The target was a LysR substrate binding domain-containing protein from Micrococcales, possibly a single domain of it, with this sequence: MPRDLVIVSHAAPDLAAFVVAGADIAPDLRLRTLDGAAVTEIVDRSGTAVLSIALPELLEAPGEPARLLPATTDGPVWWTEAWAPWGPSGDVGVRVARAFADAIGGRCVVEDGS

The site comprised a helix, neighboring strands and the loops around them. The starting design was an 85-residue minibinder: DDEDDEFEIPLALLALVLAEFGGDIDELELYAEEEDDDDREFIIRITKDDDVYLVIIRDKDGQVEIEIVNLSDDKKKVFKFKRPQ

A model of the two together, with the target as the first chain:
């Protein structure tokens, strides 16, 4: 069972910010896309994903998701689901996700409340 | 229709490409990957301002060549280096 993460942001997530975050945290890893870029992953040399993110979804009526963001900006929010394995590799994945969220002015919420 | 092929590239190579654009781009698209024996070729599309660039990365046994073509005016840059350790 992977760890569930959500990245919430008012700014549209972009692949370049994801790449920079990944390279800052784990430059030795690789980036992979699946299903026509429906899923983007950071993988180790064996092909095991340390972080997977789905295509961002724009929520027109953000409700509860907007409460995760700073109150300085209102309006629709982008909702990006992500997954990381448990263990040290997944810990790397979570660090990338947090760096990515920070880069887009958003917030990364891990299912266990972290 | 099988345009959903996997694309896999070292993060360090992507970061080098982004650095050439100053890290300030509008859109990055991972377009295609080809492999022939020990040679790898990656094709990336970058949008910055109103221009579209095609970036071709060729890696032959650690010898990397990056070709950047501005599709708006066909101007291109080419640089070569050995892959970082």
């Amino acid at each position: 069972m992977p760890r569930d993460l959500v990245i919430v942001s008012h700014a549209a997530p972009d692949l370049a910010a994801f790449v920079v975050a990944g390279a800052d945290i784990a430059p030795d890893l690789r980036l992979r896309t699946l299903d026509g870029a429906a899923v983007t992953e950071i993988v180790d040399r064996s092909g095991t994903a340390v972080l997977s993110i789905a295509l961002p979804e724009l929520l027109e009526a953000p409700g509860e998701p907007a409460r995760l963001l700073p109150a300085t900006t209102d309006g629709p929010v982008w909702w990006t689901e992500a997954w990381a394995p448990w263990g040290p590799s997944g810990d790397v994945g979570v660090r990338v996700a947090r760096a990515f969220a920070d880069a887009i002015g958003g917030r990364c919420v891990v299912e266990d409340g972290s | 229709d099988d345009e959903d092929d996997e694309f896999e590239i070292p993060l360090a190579l992507l970061a080098l490409v982004l650095a050439e654009f100053g890290g300030d781009i509008d859109e990055l698209e991972l377009y295609a990957e080809e492999e022939d024996d020990d040679d790898r070729e990656f094709i990336i599309r970058i949008t910055k301002d109103d221009d579209v660039y095609l970036v071709i990365i060729r890696d032959k046994d650690g010898q990397v060549e990056i070709e950047i073509v501005n599709l708006s005016d066909d101007k291109k840059k080419v640089f070569k280096f050995k892959r970082p350790q």

All structures and binding effects described here were computed, and none was measured.

At the start, binder loop residues Phe7 and Ile9 formed backbone hydrogen bonds with a target strand, and binder Glu8 made a salt bridge with target Arg30. Leu11, Leu14 and Leu18, on the binder's first helix, covered a nonpolar patch around target Val19. Each design applied changes to the best binder so far, called the baseline.

With Asp4Gln, Glu8Gln and Leu18Lys, the complex was predicted to form far less readily. No reliable pose emerged. The changes removed the charge that paired with target Arg30 and put lysine where leucine had covered target Ala16 and Val19, and either could have been costly.

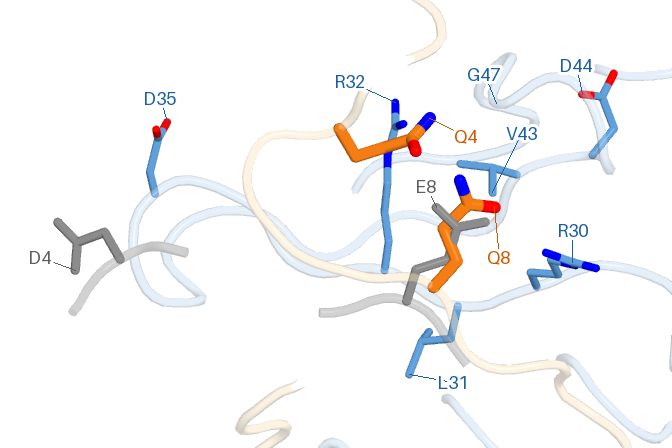
Glu8Gln and Asp4Gln near target Arg30, Arg32 and Asp35, with old side chains gray, new ones orange and target residues blue. Dashes in these pictures mark polar contacts in a single prediction; the text counts only contacts that most of the models share.

Glu8Arg, Pro10Ser and Ala12Ser left the binder holding the target less tightly in the prediction. Binder Ser12 gained a backbone hydrogen bond with target Pro27, but Ser10 only grazed target Arg30, against which proline had rested. Binder Arg8 lost the salt bridge and brought positive charge beside target Arg32, a likely source of repulsion.

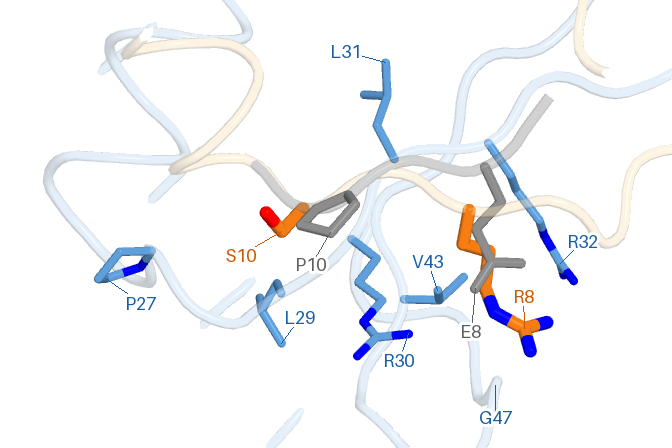
Glu8Arg and Pro10Ser near target Pro27, Arg30 and Arg32.

The computed effect of Leu11Ile, Ala12Leu and Leu14Gln was strongly unfavorable for binding. The binder could not be placed with confidence. Both original leucines had touched target Val19 and Leu31, so altered branching at position 11 or a polar amide at 14 may have spoiled the fit.

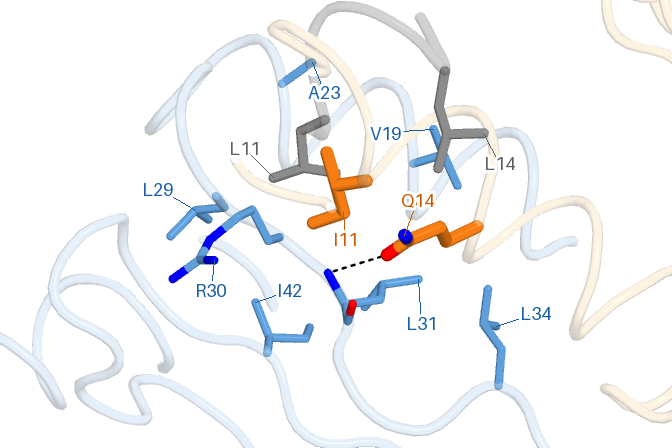
Leu11Ile and Leu14Gln near target Val19, Leu31 and Ile42.

If tested, a design with Glu6Asn, Ala15Val and Leu30Val was expected to come out ahead of the baseline. On the binder's first strand, position 30 traded packing against target Leu15 for a backbone hydrogen bond to target Thr33, while Asn6 and Val15 made little contact. The binder loop gained contacts with target Arg30, Leu31 and Val43, although some packing elsewhere was lost. Better seating along the target strand may explain the gain, and all three changes were carried forward.

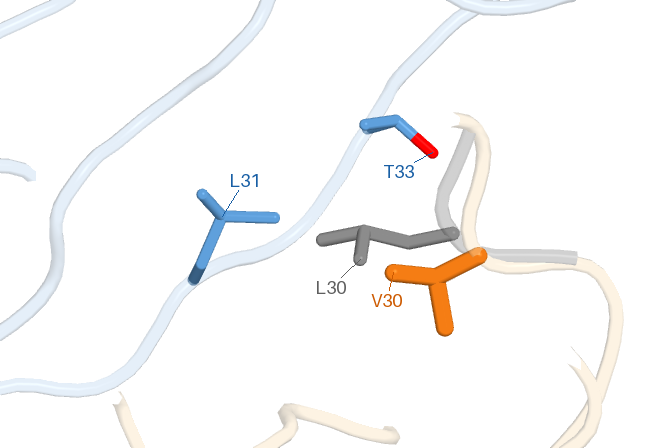
Leu30Val near target Leu31 and Thr33, with the old binder laid onto the new pose.

Predicted affinity after Ile25Phe, Glu27His and Glu29Lys stood far below that of the new baseline. Binder Ile25, in a loop, had made backbone hydrogen bonds to target Asp14 and Leu15 and rested against target Leu15 and Ala16. Phenylalanine kept only the Leu15 packing, suggesting a poorly seated loop. Binder Lys29 lost contact with target Gly36 and Ala37, and the salt bridge from binder Glu8 also disappeared.

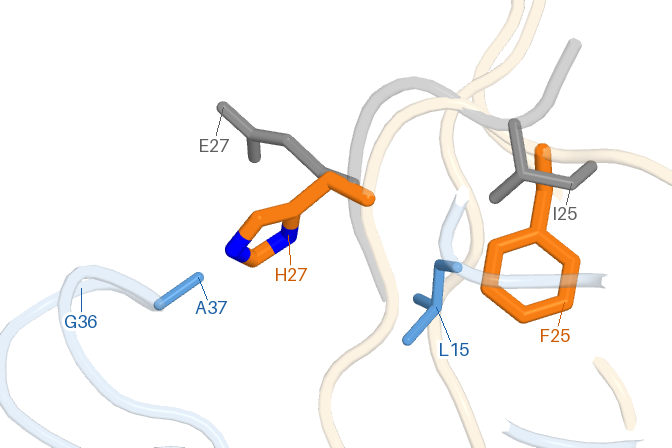
Ile25Phe and Glu27His near target Leu15, Gly36 and Ala37, with the old binder laid onto the new pose.

When the binder underwent Asp5Thr and Ile25Ser, its modelled complex formed much less readily. Position 5 had no lasting contact in either form, while Ser25 merely brushed target Asp14. The pose shifted, and binder Glu8 and Pro10 lost interactions with target Arg30. Serine was probably too small and polar to anchor the loop as isoleucine had.

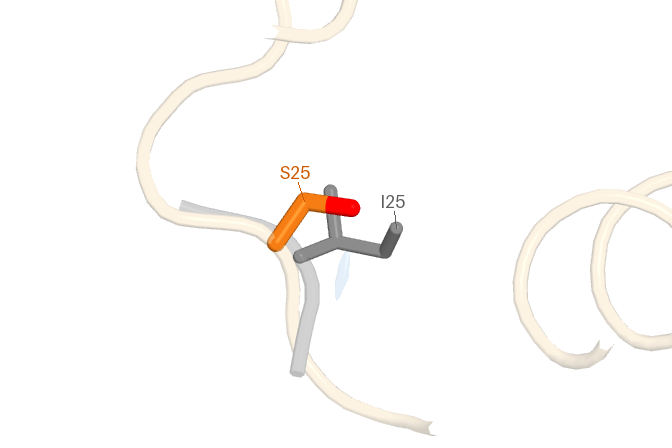
Ile25Ser, with the old binder laid onto the new pose and no target residue close enough to draw.

Ile9Val and Leu18Val were predicted to leave the binder gripping more tightly. Binder Val9 preserved the backbone pairing and packing with target Leu31, and Val18 still covered target Ala16 and Val19. Binder Leu11 also regained packing against target Val19, so the smaller side chains may have let the helix settle better. Both changes entered the baseline.

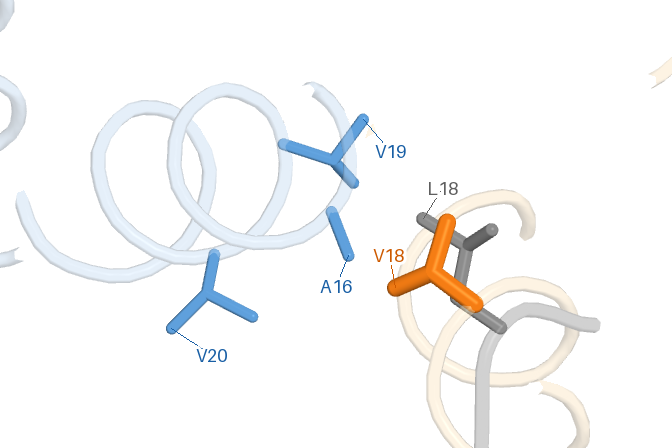
Leu18Val near target Ala16, Val19 and Val20.

For Leu11Tyr, Val15Trp, Ile25Val and Glu29Asn, the predicted effect on binding was highly unfavorable. There was no dependable pose to inspect. Crowding was plausible, since two large rings replaced aliphatic side chains that had lain against target Ala23, but the other changes also altered interface positions.

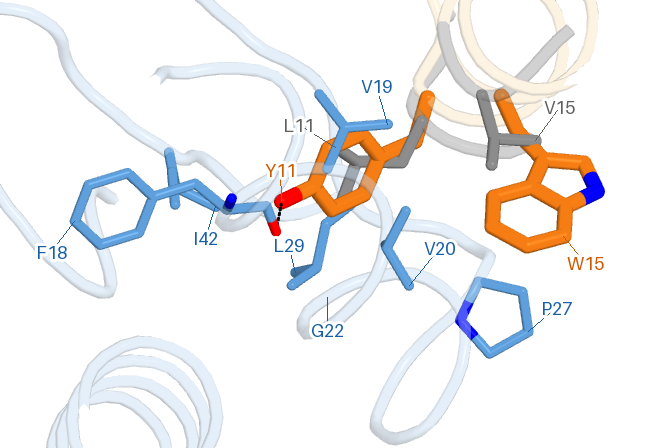
Leu11Tyr and Val15Trp near target Val19, Val20, Gly22 and Pro27.

A design with Pro10Arg, Leu11Tyr, Leu14Ile and Glu33Ser was expected to finish far behind the baseline. Its placement was again uncertain. Arginine replaced a proline that had rested on target Arg30, which could have caused repulsion, and two leucines facing target Val19 and Leu31 changed shape at once.

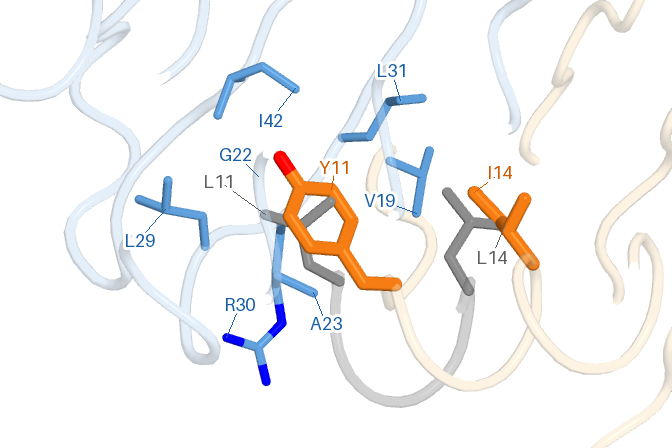
Leu11Tyr and Leu14Ile near target Val19, Leu29, Leu31 and Ile42.

Computed affinity after Glu8Ser, Leu11His and Leu14Val lay below that of the baseline. Binder Ser8 hydrogen-bonded to target Arg30 but lacked the salt bridge that Glu8 by then made with target Arg32. Binder His11 and Val14 kept the leucines' neighbors, though a polar ring and a shorter side chain probably suited that nonpolar surface less well. Binder Ile25 also lost its backbone bond with target Leu15.

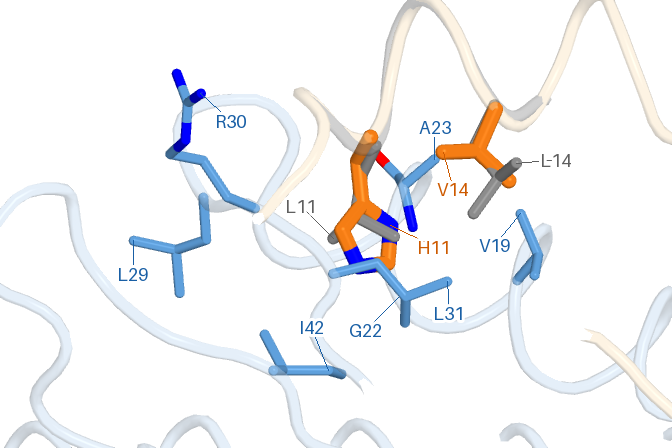
Leu11His and Leu14Val near target Val19, Ala23 and Leu31.

With Phe7Tyr, Ile66Ala and Lys80Thr, the complex was predicted to form about as readily as before. Either ring at binder position 7 only skimmed the target strand, and positions 66 and 80 made no stable contact. New contacts elsewhere, including a salt bridge from binder Glu33 to target Arg30, brought no clear benefit, and the baseline stood.

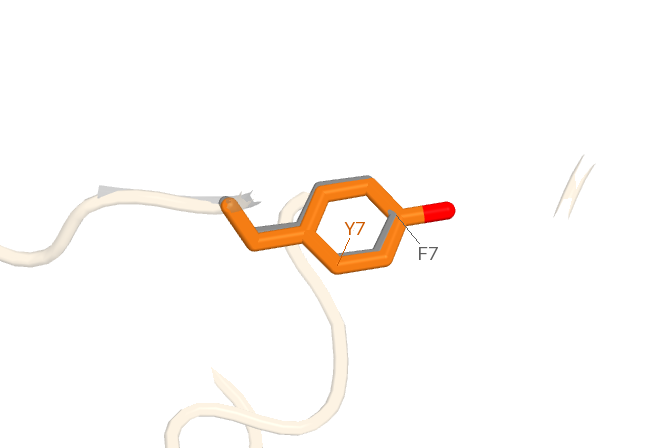
Phe7Tyr, with no target residue close enough to draw.

Glu8Arg, Leu11Tyr and Ala12Glu left the modelled binder less tightly bound. Binder Tyr11 retained the leucine's contacts, showing that the ring could be accommodated, and Glu12 hardly reached target Pro27. Binder Arg8 replaced the salt bridge to target Arg32 with a like-charge encounter, a plausible penalty that this design did not isolate.

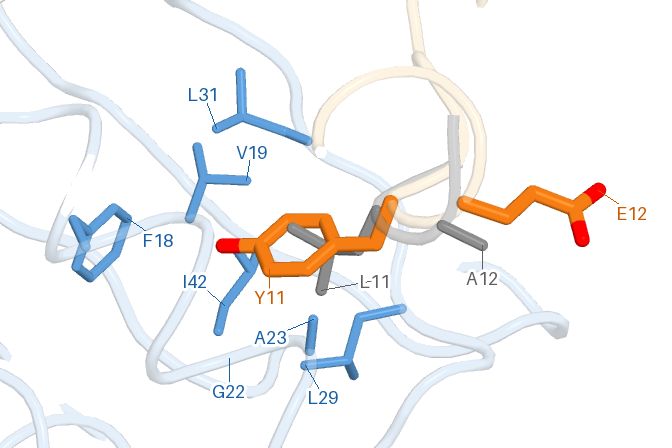
Leu11Tyr and Ala12Glu near target Val19, Gly22, Leu29 and Ile42.

The predicted effect of Phe7Tyr, Glu27Ile and Leu28Ile was roughly neutral for binding. On the binder's first strand, Ile28 settled against target Leu15, which leucine had only brushed. Binder Tyr7 and Ile27 made no more than glancing contacts, and none of the changes was kept.

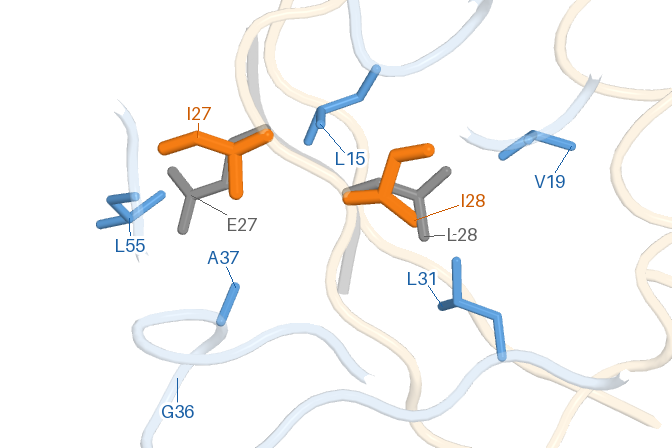
Leu28Ile and Glu27Ile near target Leu15, Ala37 and Leu55.

If tested, the combination of Val9Ile, Val18His, Gly23Arg and Asp26Lys was expected to trail the baseline by a wide margin. Binder Ile9 kept the valine's contacts, while His18 exchanged target Val19 for Val20. Binder Arg23 gained a salt bridge with target Asp14, but nearby Ile25 lost its backbone bonds and its packing against target Leu15. Loosening that anchor may have outweighed the new charge pair.

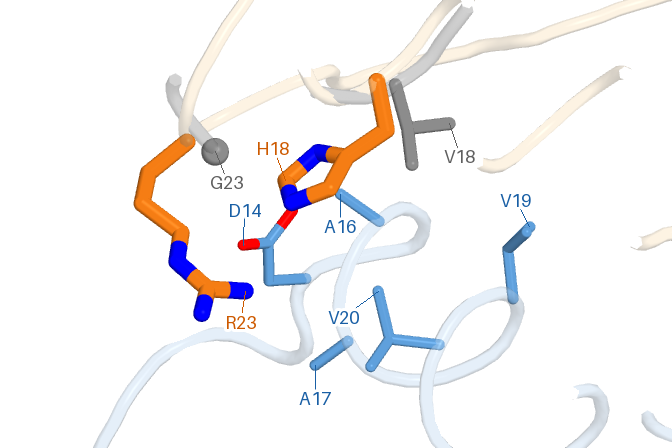
Val18His and Gly23Arg near target Asp14, Ala16, Val19 and Val20.

Predicted affinity after Ala12Ile, Asp24Gly and Phe81His stood above that of the baseline. Binder Ile12 rested against target Pro27, which alanine had scarcely reached. Binder Gly24 kept the backbone bond to target Asp14 while removing a negative charge beside it, probably easing repulsion. Binder His81 made no steady contact, and Glu33 gained a salt bridge with target Arg30. All three changes were kept.

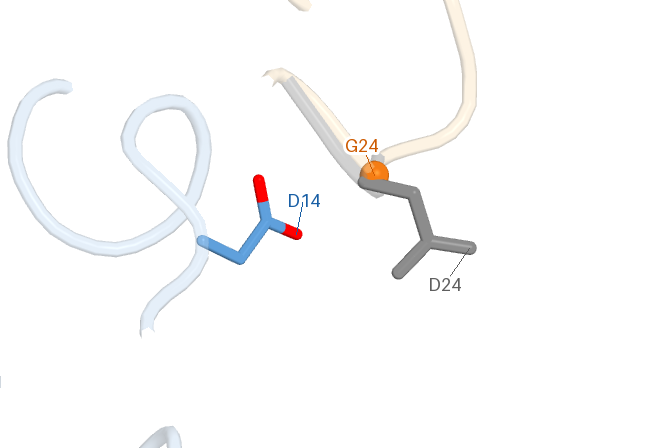
Asp24Gly near target Asp14.

With Leu28Ile, Phe42Tyr, Ile43Lys and Leu54Arg, the complex was predicted to form more readily. Binder Ile28 packed against target Leu15, and binder Glu27 gained contact with target Leu55. On the binder's other strands, Tyr42 just grazed target Arg30, while Lys43 and Arg54 had no lasting target contact. Because Leu28Ile had also appeared in a neutral design, the contacts did not fully explain the gain. All four changes were retained.

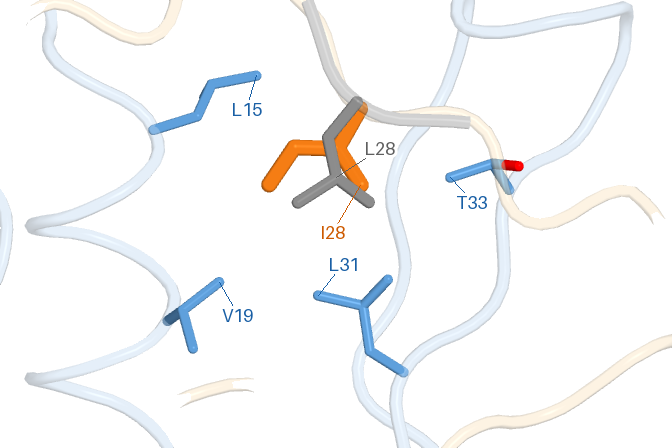
Leu28Ile near target Leu15, Val19, Leu31 and Thr33.

That design was the best overall, with a confidently modelled interface and far better predicted binding than the start: DDEDDNFEVPLILLVLVVAEFGGGIDEIEVYAEEEDDDDREYKIRITKDDDVYRVIIRDKDGQVEIEIVNLSDDKKKVFKHKRPQ

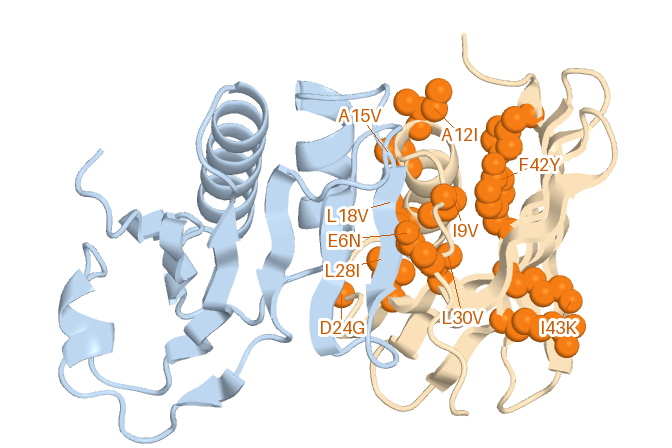
The whole final complex, with the target pale blue, the binder pale orange and side chains that differ from the start shown as orange spheres.

The predictions favored a binder that combined backbone hydrogen bonding with aliphatic packing, although every preference was inferred from changes made in groups. Binder Val9, Leu11 and Val30 made backbone bonds to target Leu31, Leu29 and Thr33, respectively. Leucines at binder positions 11 and 14 and a compact valine at 18 covered the patch around target Val19. Isoleucines at 25 and 28 lay against target Leu15, with binder Gly24 and Ile25 securing the loop beside target Asp14. Glutamates at 8 and 33 complemented target Arg32 and Arg30, and binder Pro10 rested on the latter. The predictions disfavored designs that removed the acid at position 8, put polar or aromatic side chains on the helix's contact face, or disturbed the backbone bonds of binder Ile25, even in exchange for a salt bridge.